The target was an Rhs family protein from Gammaproteobacteria, possibly a single domain of it: MLKIGIEGADGDPLKGGGGVAKSNSSTMLGQYGVQTASKTIWKGTGKERIDVENPNPGQRPGKLHYQDNKGNKYIYDPKTYSFPDAPKSVNNLLKDTSFEKAIDKGMIQYLGEKK

The starting binder was a nanobody, numbered here sequentially along its chain: QVQLVESGGGLVQPGGSLRLSCAASGSISSTYLRGWYRQAPGKQRELVAHIYPIGVLKYADSVKGRFTISRDNAKNTVYLQMNSLKPEDTAVYYCNEKTGGLLYLYGGDDNAGDSWGQGTQVTVSS

A model of the two together, with the target as the first chain:
């Protein structure tokens, strides 16, 4: 288990990860983010939620996923700004401002991406 | 390098219509997030509309029902149809294209993964 930077529930992206990243077209998501256990960053109705995780920056990709009311998980793909393996109903949630902002928060504050 | 060129702005009376166009050259991909932002004097730039690569359309609440974003991938062009224009729609309108992927990899430059047009003025006044 590799720990890099400061583990924190608040997930401030400036903690331990503010350096300039090297460009790499196949670079792993979350490589320059904050080490973060799974954290729920948005809740819908019932079991609907968005979770972000980055437990091993630089060793395993971080991820951001949406979970529906049946427990199905769909992983966000920042290359397409969408959930490519999800039904249309899941991707239609991108119309909801709070849903979209939560994705931005997860990508920026935990996974080390810049808006 | 992607270059974005807006057109279609102008002066229009309240209740009028304009159609903005944003032609892209260079980078041609349906995987890009494309959209329109606007900035009125003394205000921060704000989202007007997005069209996601998968075709989902998102609008600012202030323009829902009045504005329609669309695209023509064969012409590499994104459009903003603006109907029922109001004085508060007066702003410089910017076209934007965001390259998918890991934006942080562009070294922290705010425009490293984004392309912006030069802007086109829309003025709604009687």

The site combined a target loop around Tyr81, a helical stretch bearing Asn91, Leu94, Lys95 and Glu100, and the tail around Glu113. The nanobody's Leu33 and Tyr52 packed on target Tyr81, while its His50, Tyr52 and Lys58 made polar contacts with target Glu100. Its long CDR3 loop reached both the tail and target Thr27 to Tyr32. All structures and binding changes described here were computed from modelled complexes, and none was measured.

The first mutant, H50R in CDR2, was predicted to improve binding. The histidine had hydrogen-bonded to target Glu100, and the arginine formed a salt bridge with it. A longer, reliably charged side chain probably suited this carboxylate, although the pose also shifted and CDR3 lost contacts with target Pro78 and Tyr32. The mutant became the working design.

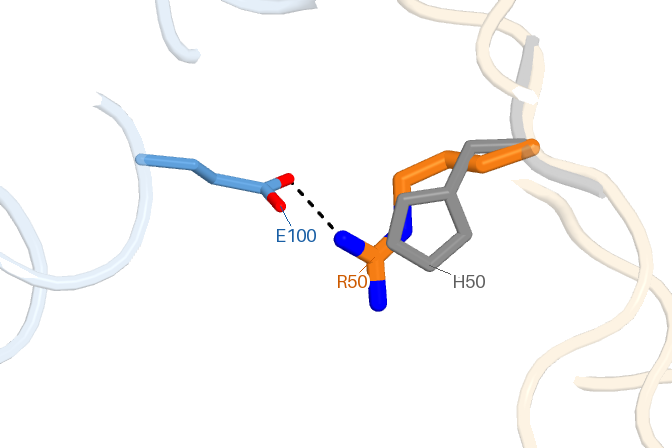
H50R beside target Glu100, with the old binder laid onto the new pose; the old side chain is gray, the new one orange and target residues blue. Only one of the repeated predictions is pictured each time, with dashes for its possible hydrogen bonds; a bond that most other predictions lack is treated as absent in the text.

G113Y, in CDR3, was predicted to be tolerated, leaving binding about the same. The pose shifted, but neither glycine nor tyrosine held a steady contact with the target. The edit was not retained.

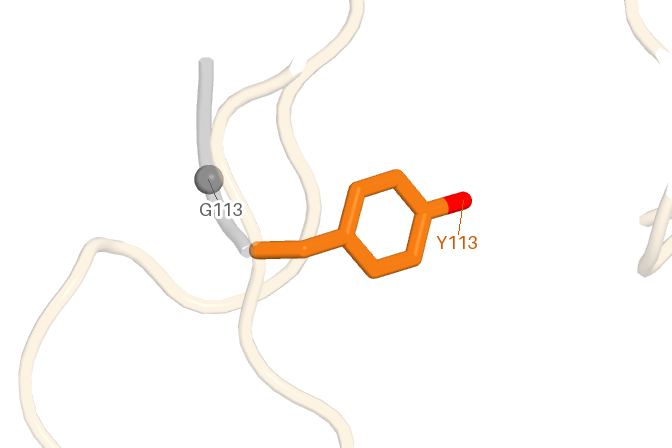
G113Y, with no target residue near enough to be drawn.

Combining A112P with G113Y was favored by the calculation. Neither position touched the target steadily before or after, but the pose adjusted: binder Leu103 packed on target Glu113, and binder Tyr104 gained packing on target Met28 and a backbone hydrogen bond to target Glu113. Since G113Y alone had been neutral, the proline probably mattered, by itself or with the tyrosine, perhaps by restricting the loop's backbone. Both edits were carried forward.

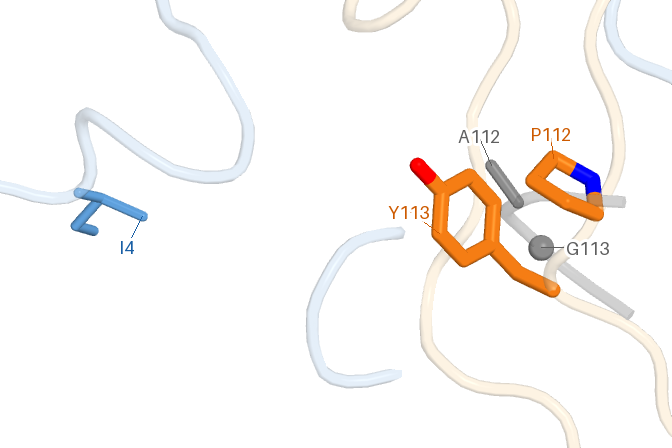
A112P and G113Y, shown with target Ile4.

The CDR3 pair L105Y and G107K was predicted to be advantageous. Leu105 had packed on target Lys79, whereas the tyrosine lay against target Asp104, Ile108 and Lys115. Gly107 had only grazed target Tyr32, and the lysine found no steady partner. As the pose shifted, binder Leu102 left target Pro78 and Lys79 for Asp104 and Ile108, and binder Leu103 settled on target Tyr81. An aromatic ring with a polar tip plausibly suited this mixed greasy and charged surface, though the edits were not tested separately. Both joined the working design.

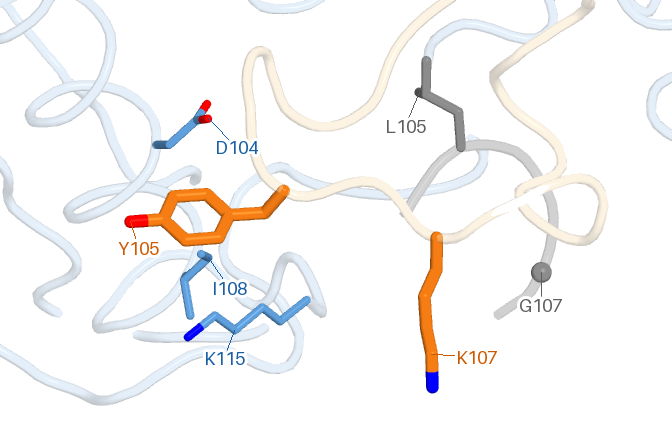
L105Y and G107K with target Asp104, Ile108 and Lys115, the old binder laid onto the new pose.

Y104G was predicted to impair binding. In the working design, this CDR3 tyrosine packed on target Glu100 and Lys101, hydrogen-bonded to Glu100, and used its backbone to bond to target Asp104. Glycine instead made backbone bonds with target Glu113 and Lys114, while binder Leu102 lost its packing on the helix and Leu103 left target Tyr81. The ring therefore seemed to help hold the loop in place, and the tyrosine stayed.

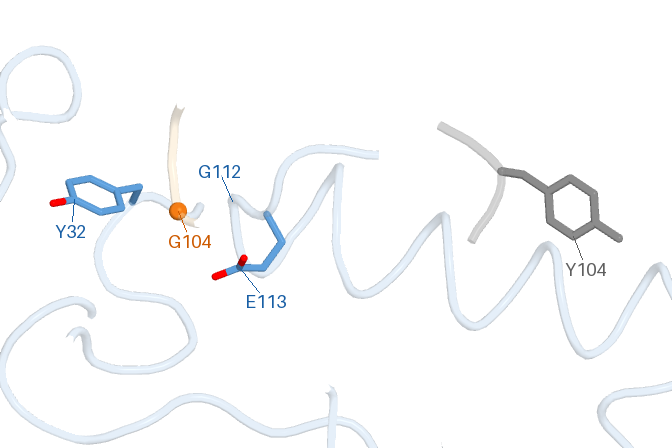
Y104G with target Tyr32, Gly112 and Glu113, the old binder laid onto the new pose.

The calculation strongly disfavored K98V, at the base of CDR3. The lysine had packed on target Tyr81, and with valine the complex could not be modelled with confidence. A short, branched side chain may have lacked the reach or charge needed there, and the edit was dropped.

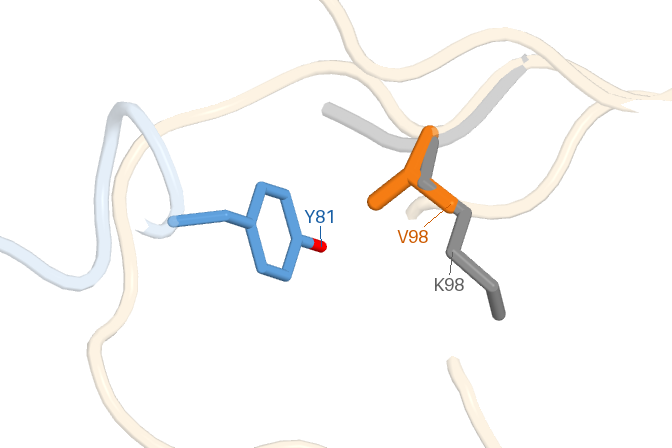
K98V near target Tyr81, laid onto the earlier design's pose.

Together, V56E and Y104N were predicted to be severely damaging. Binder Val56 had packed on target Asn91 and Lys95, and binder Tyr104 on target Glu100 and Lys101. No reliable pose emerged. Losing the ring again was a plausible cause, as was putting a charge at a packing position, but the two could not be separated. Neither edit was kept.

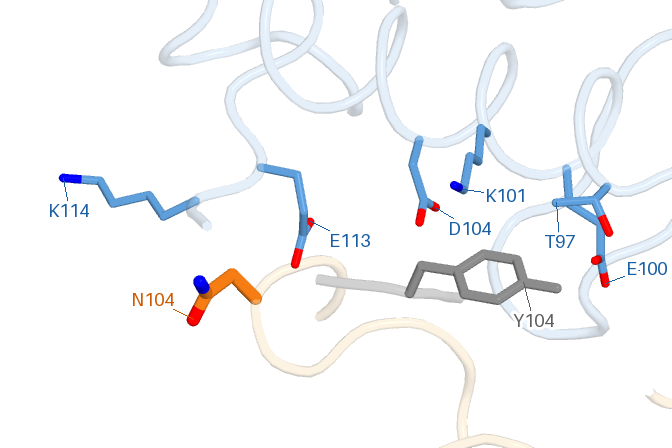
Y104N, laid onto the earlier pose, with target Thr97, Glu100, Lys101, Asp104, Glu113 and Lys114.

L33M, in CDR1, was predicted to impair binding greatly. Methionine packed on target Tyr81 just as leucine had, yet the nanobody adopted a different pose. The retained contact did not explain the loss, although leucine's branched shape may have fixed the orientation better. Leucine remained.

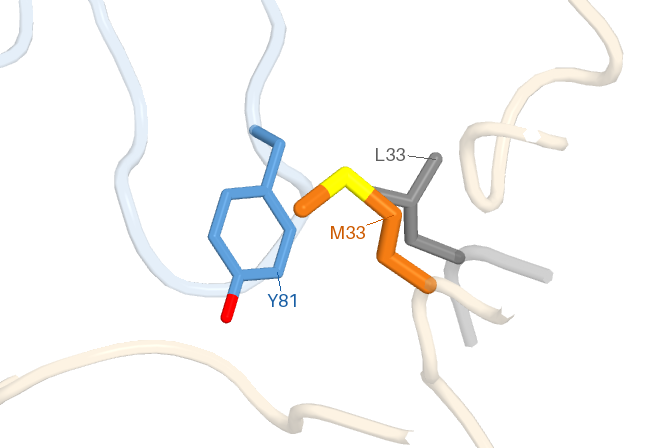
L33M beside target Tyr81.

The double mutant K58R and K98V was heavily disfavored by the calculation. Binder Lys58 had formed a salt bridge with target Glu100, packed on it and on Lys95, and hydrogen-bonded to Thr97 and the Lys95 backbone. Binder Lys98 had rested on target Tyr81. The mutant yielded no trustworthy pose and was discarded. Because K98V alone had done the same, the result said little about arginine at position 58.

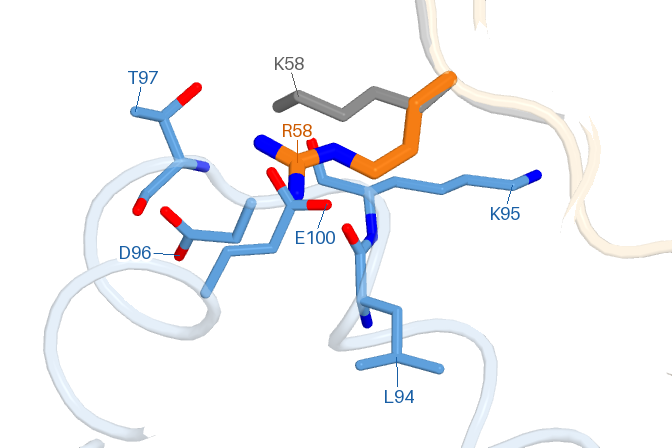
K58R, laid onto the earlier pose, with target Leu94, Lys95, Asp96, Thr97 and Glu100.

For V56L with P112R, the prediction was a large loss of binding. Valine had packed on target Asn91 and Lys95, and leucine met Leu94 and Lys95 instead. The arginine formed a salt bridge with target Glu113, where proline had had no steady contact, but the nanobody now sat differently. Extra bulk in CDR2 or a looser CDR3 could have outweighed the new ion pair. Both edits were set aside.

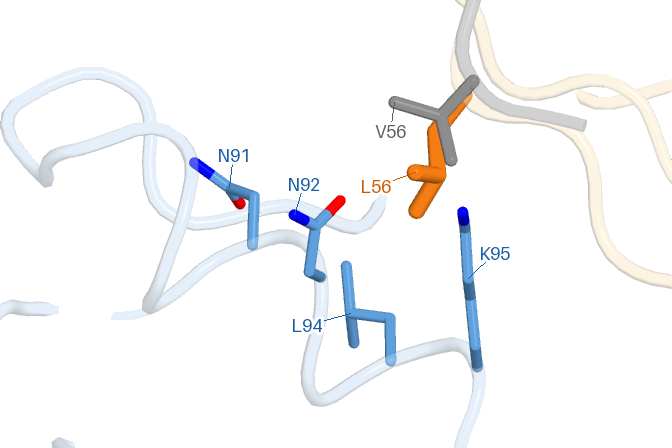
V56L with target Asn91, Asn92, Leu94 and Lys95, the old binder laid onto the new pose.

K98R was predicted to be tolerated, with no clear gain or loss. Arginine only brushed target Tyr81, on which lysine had packed, and in the shifted pose binder Tyr105 lost contact with target Ile108. Set beside the valine result, this suggested that length or positive charge mattered more than close packing on the ring. The working design kept its lysine.

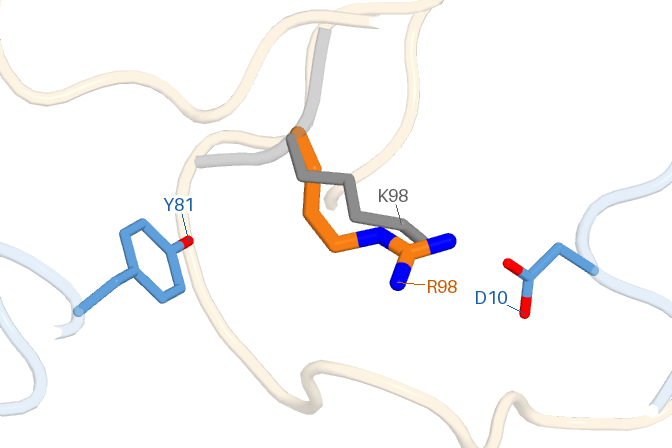
K98R with target Asp10 and Tyr81, the old binder laid onto the new pose.

R50K and P53S, both in CDR2, were together predicted to be highly damaging. The arginine had paired with target Glu100 and the proline had packed on target Thr80, but the mutant's placement was too uncertain to assign contacts. Lysine preserved the charge, so the cost may have lain in losing arginine's reach and geometry, proline's rigidity, or both. The pair was not adopted.

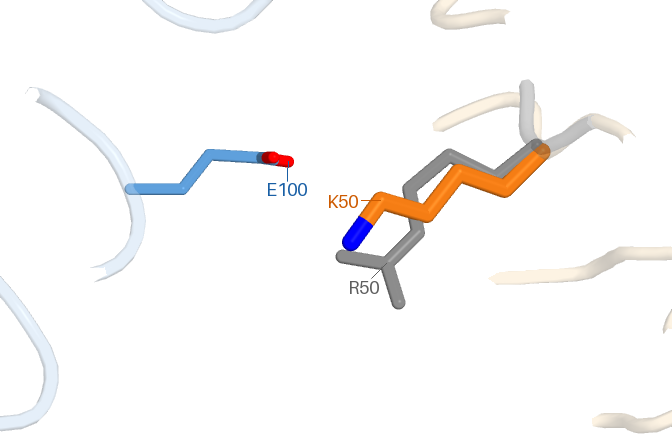
R50K near target Glu100, laid onto the earlier design's pose.

The calculation also weighed heavily against L57I with Y113R. Leucine and isoleucine at binder position 57 both made only glancing contact with target Lys95. Binder Tyr113 had skimmed target Glu113, and arginine held no steady contact. The pose changed for reasons these marginal contacts did not reveal, and neither edit was retained.

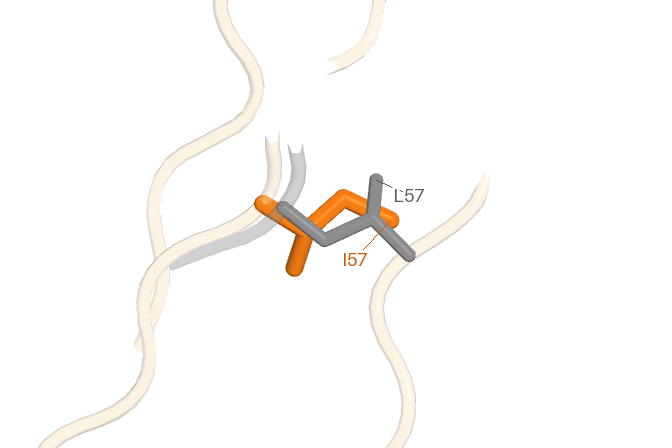
L57I, with no target residue close enough to appear.

I28D, in CDR1, was predicted to improve binding. Neither isoleucine nor aspartate had a steady target contact, so the contacts offered no explanation. An effect on the loop's shape, or a distant attraction to the lysine-rich target, was conceivable. The edit entered the working design.

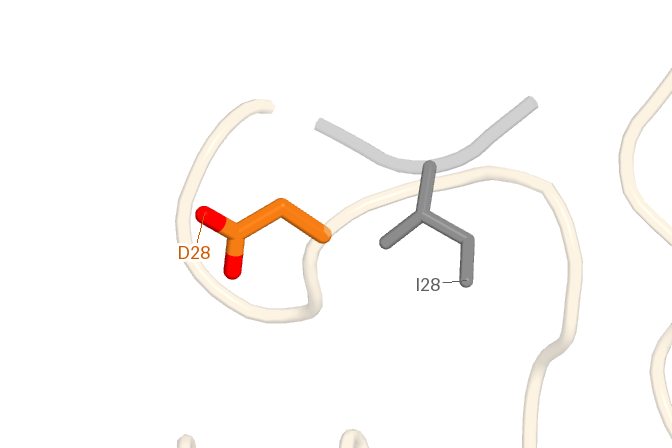
I28D, with the old binder laid onto the new pose and no target residue within drawing range.

Pairing I54G with Y105L was predicted to impair binding severely. Binder Ile54 had packed on target Ser82 and Asn91, and binder Tyr105 had spanned target Lys101, Asp104, Ile108 and Lys115. No dependable pose was found. Both edits reduced packing surface, so either could have been responsible, and both were dropped.

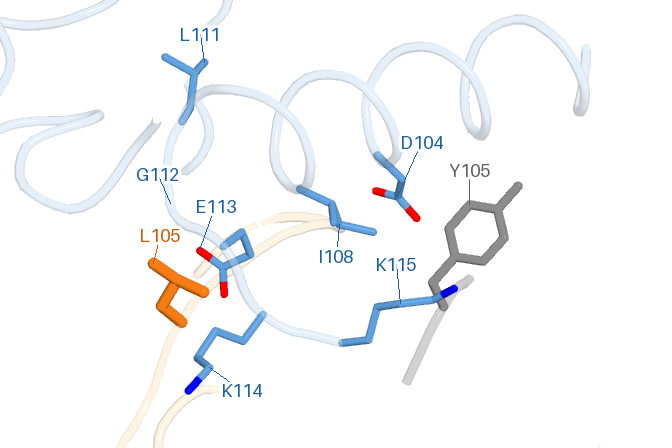
Y105L, laid onto the earlier pose, with target Asp104, Ile108, Leu111, Gly112, Glu113, Lys114 and Lys115.

I54L with Y104Q was strongly disfavored by the calculation. Leucine packed on target Pro84 in place of isoleucine's partners, Ser82 and Asn91. Glutamine abandoned the tyrosine's seat on target Thr97, Glu100 and Lys101 for Tyr32, Gly112 and Glu113. Binder Gly100 and Gly101 lost their backbone bonds to target Tyr81, and binder Leu102 moved from target Asp104 to Thr27. The drift off the helix recalled Y104G, though I54L may have contributed. Neither edit was kept.

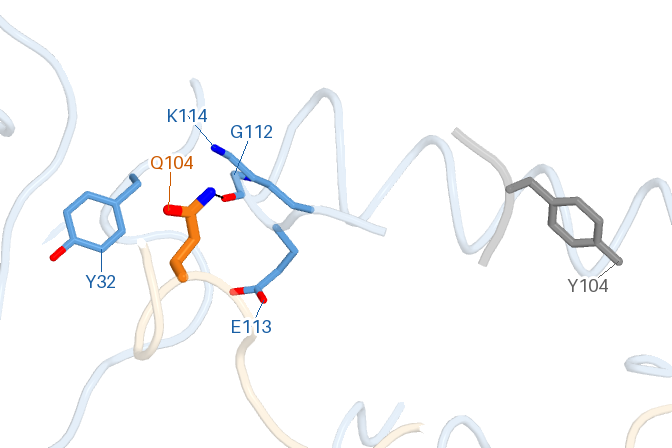
Y104Q with target Tyr32, Gly112, Glu113 and Lys114, the old binder laid onto the new pose.

The best design overall carried I28D, H50R, L105Y, G107K, A112P and G113Y. It was predicted to bind far better than the starting nanobody, through a confidently modelled interface.

Its sequence was: QVQLVESGGGLVQPGGSLRLSCAASGSDSSTYLRGWYRQAPGKQRELVARIYPIGVLKYADSVKGRFTISRDNAKNTVYLQMNSLKPEDTAVYYCNEKTGGLLYYYKGDDNPYDSWGQGTQVTVSS

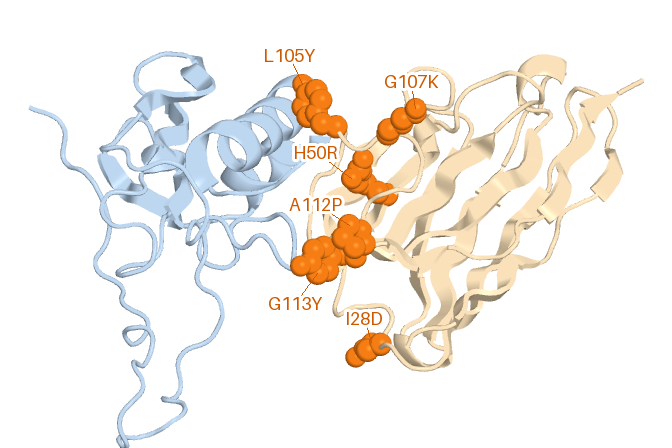
The final complex, with the target pale blue, the binder pale orange and side chains differing from the start as orange spheres.

The predictions favored a binder organized around target Tyr81 and Glu100. Tyr81 was enclosed by the binder's Leu33, Tyr52, Lys98 and Leu103, and hydrogen-bonded by the backbone of Gly100 and Gly101. Position 33 did better with leucine than methionine, and position 98 accepted a long, positive side chain. Glu100 was best served by salt bridges from the binder's Arg50 and Lys58 and hydrogen bonds from its Tyr52 and Tyr104. Binder Tyr104 and Tyr105, with Leu102, covered the target helix from Thr97 to Ile108, while binder Pro53, Ile54 and Val56 supplied compact nonpolar packing on target Thr80, Ser82, Asn91 and Lys95. Away from the interface, the calculation favored binder Asp28, and Pro112 alongside Tyr113.

The predictions argued against valine at binder position 98 and against removing the ring at 104. Substitutions at 53, 54 and 56, and the return to leucine at 105, fared poorly too, but only in paired edits. Neither a conservative swap nor a new salt bridge was enough for a favorable prediction when the nanobody moved to a different pose.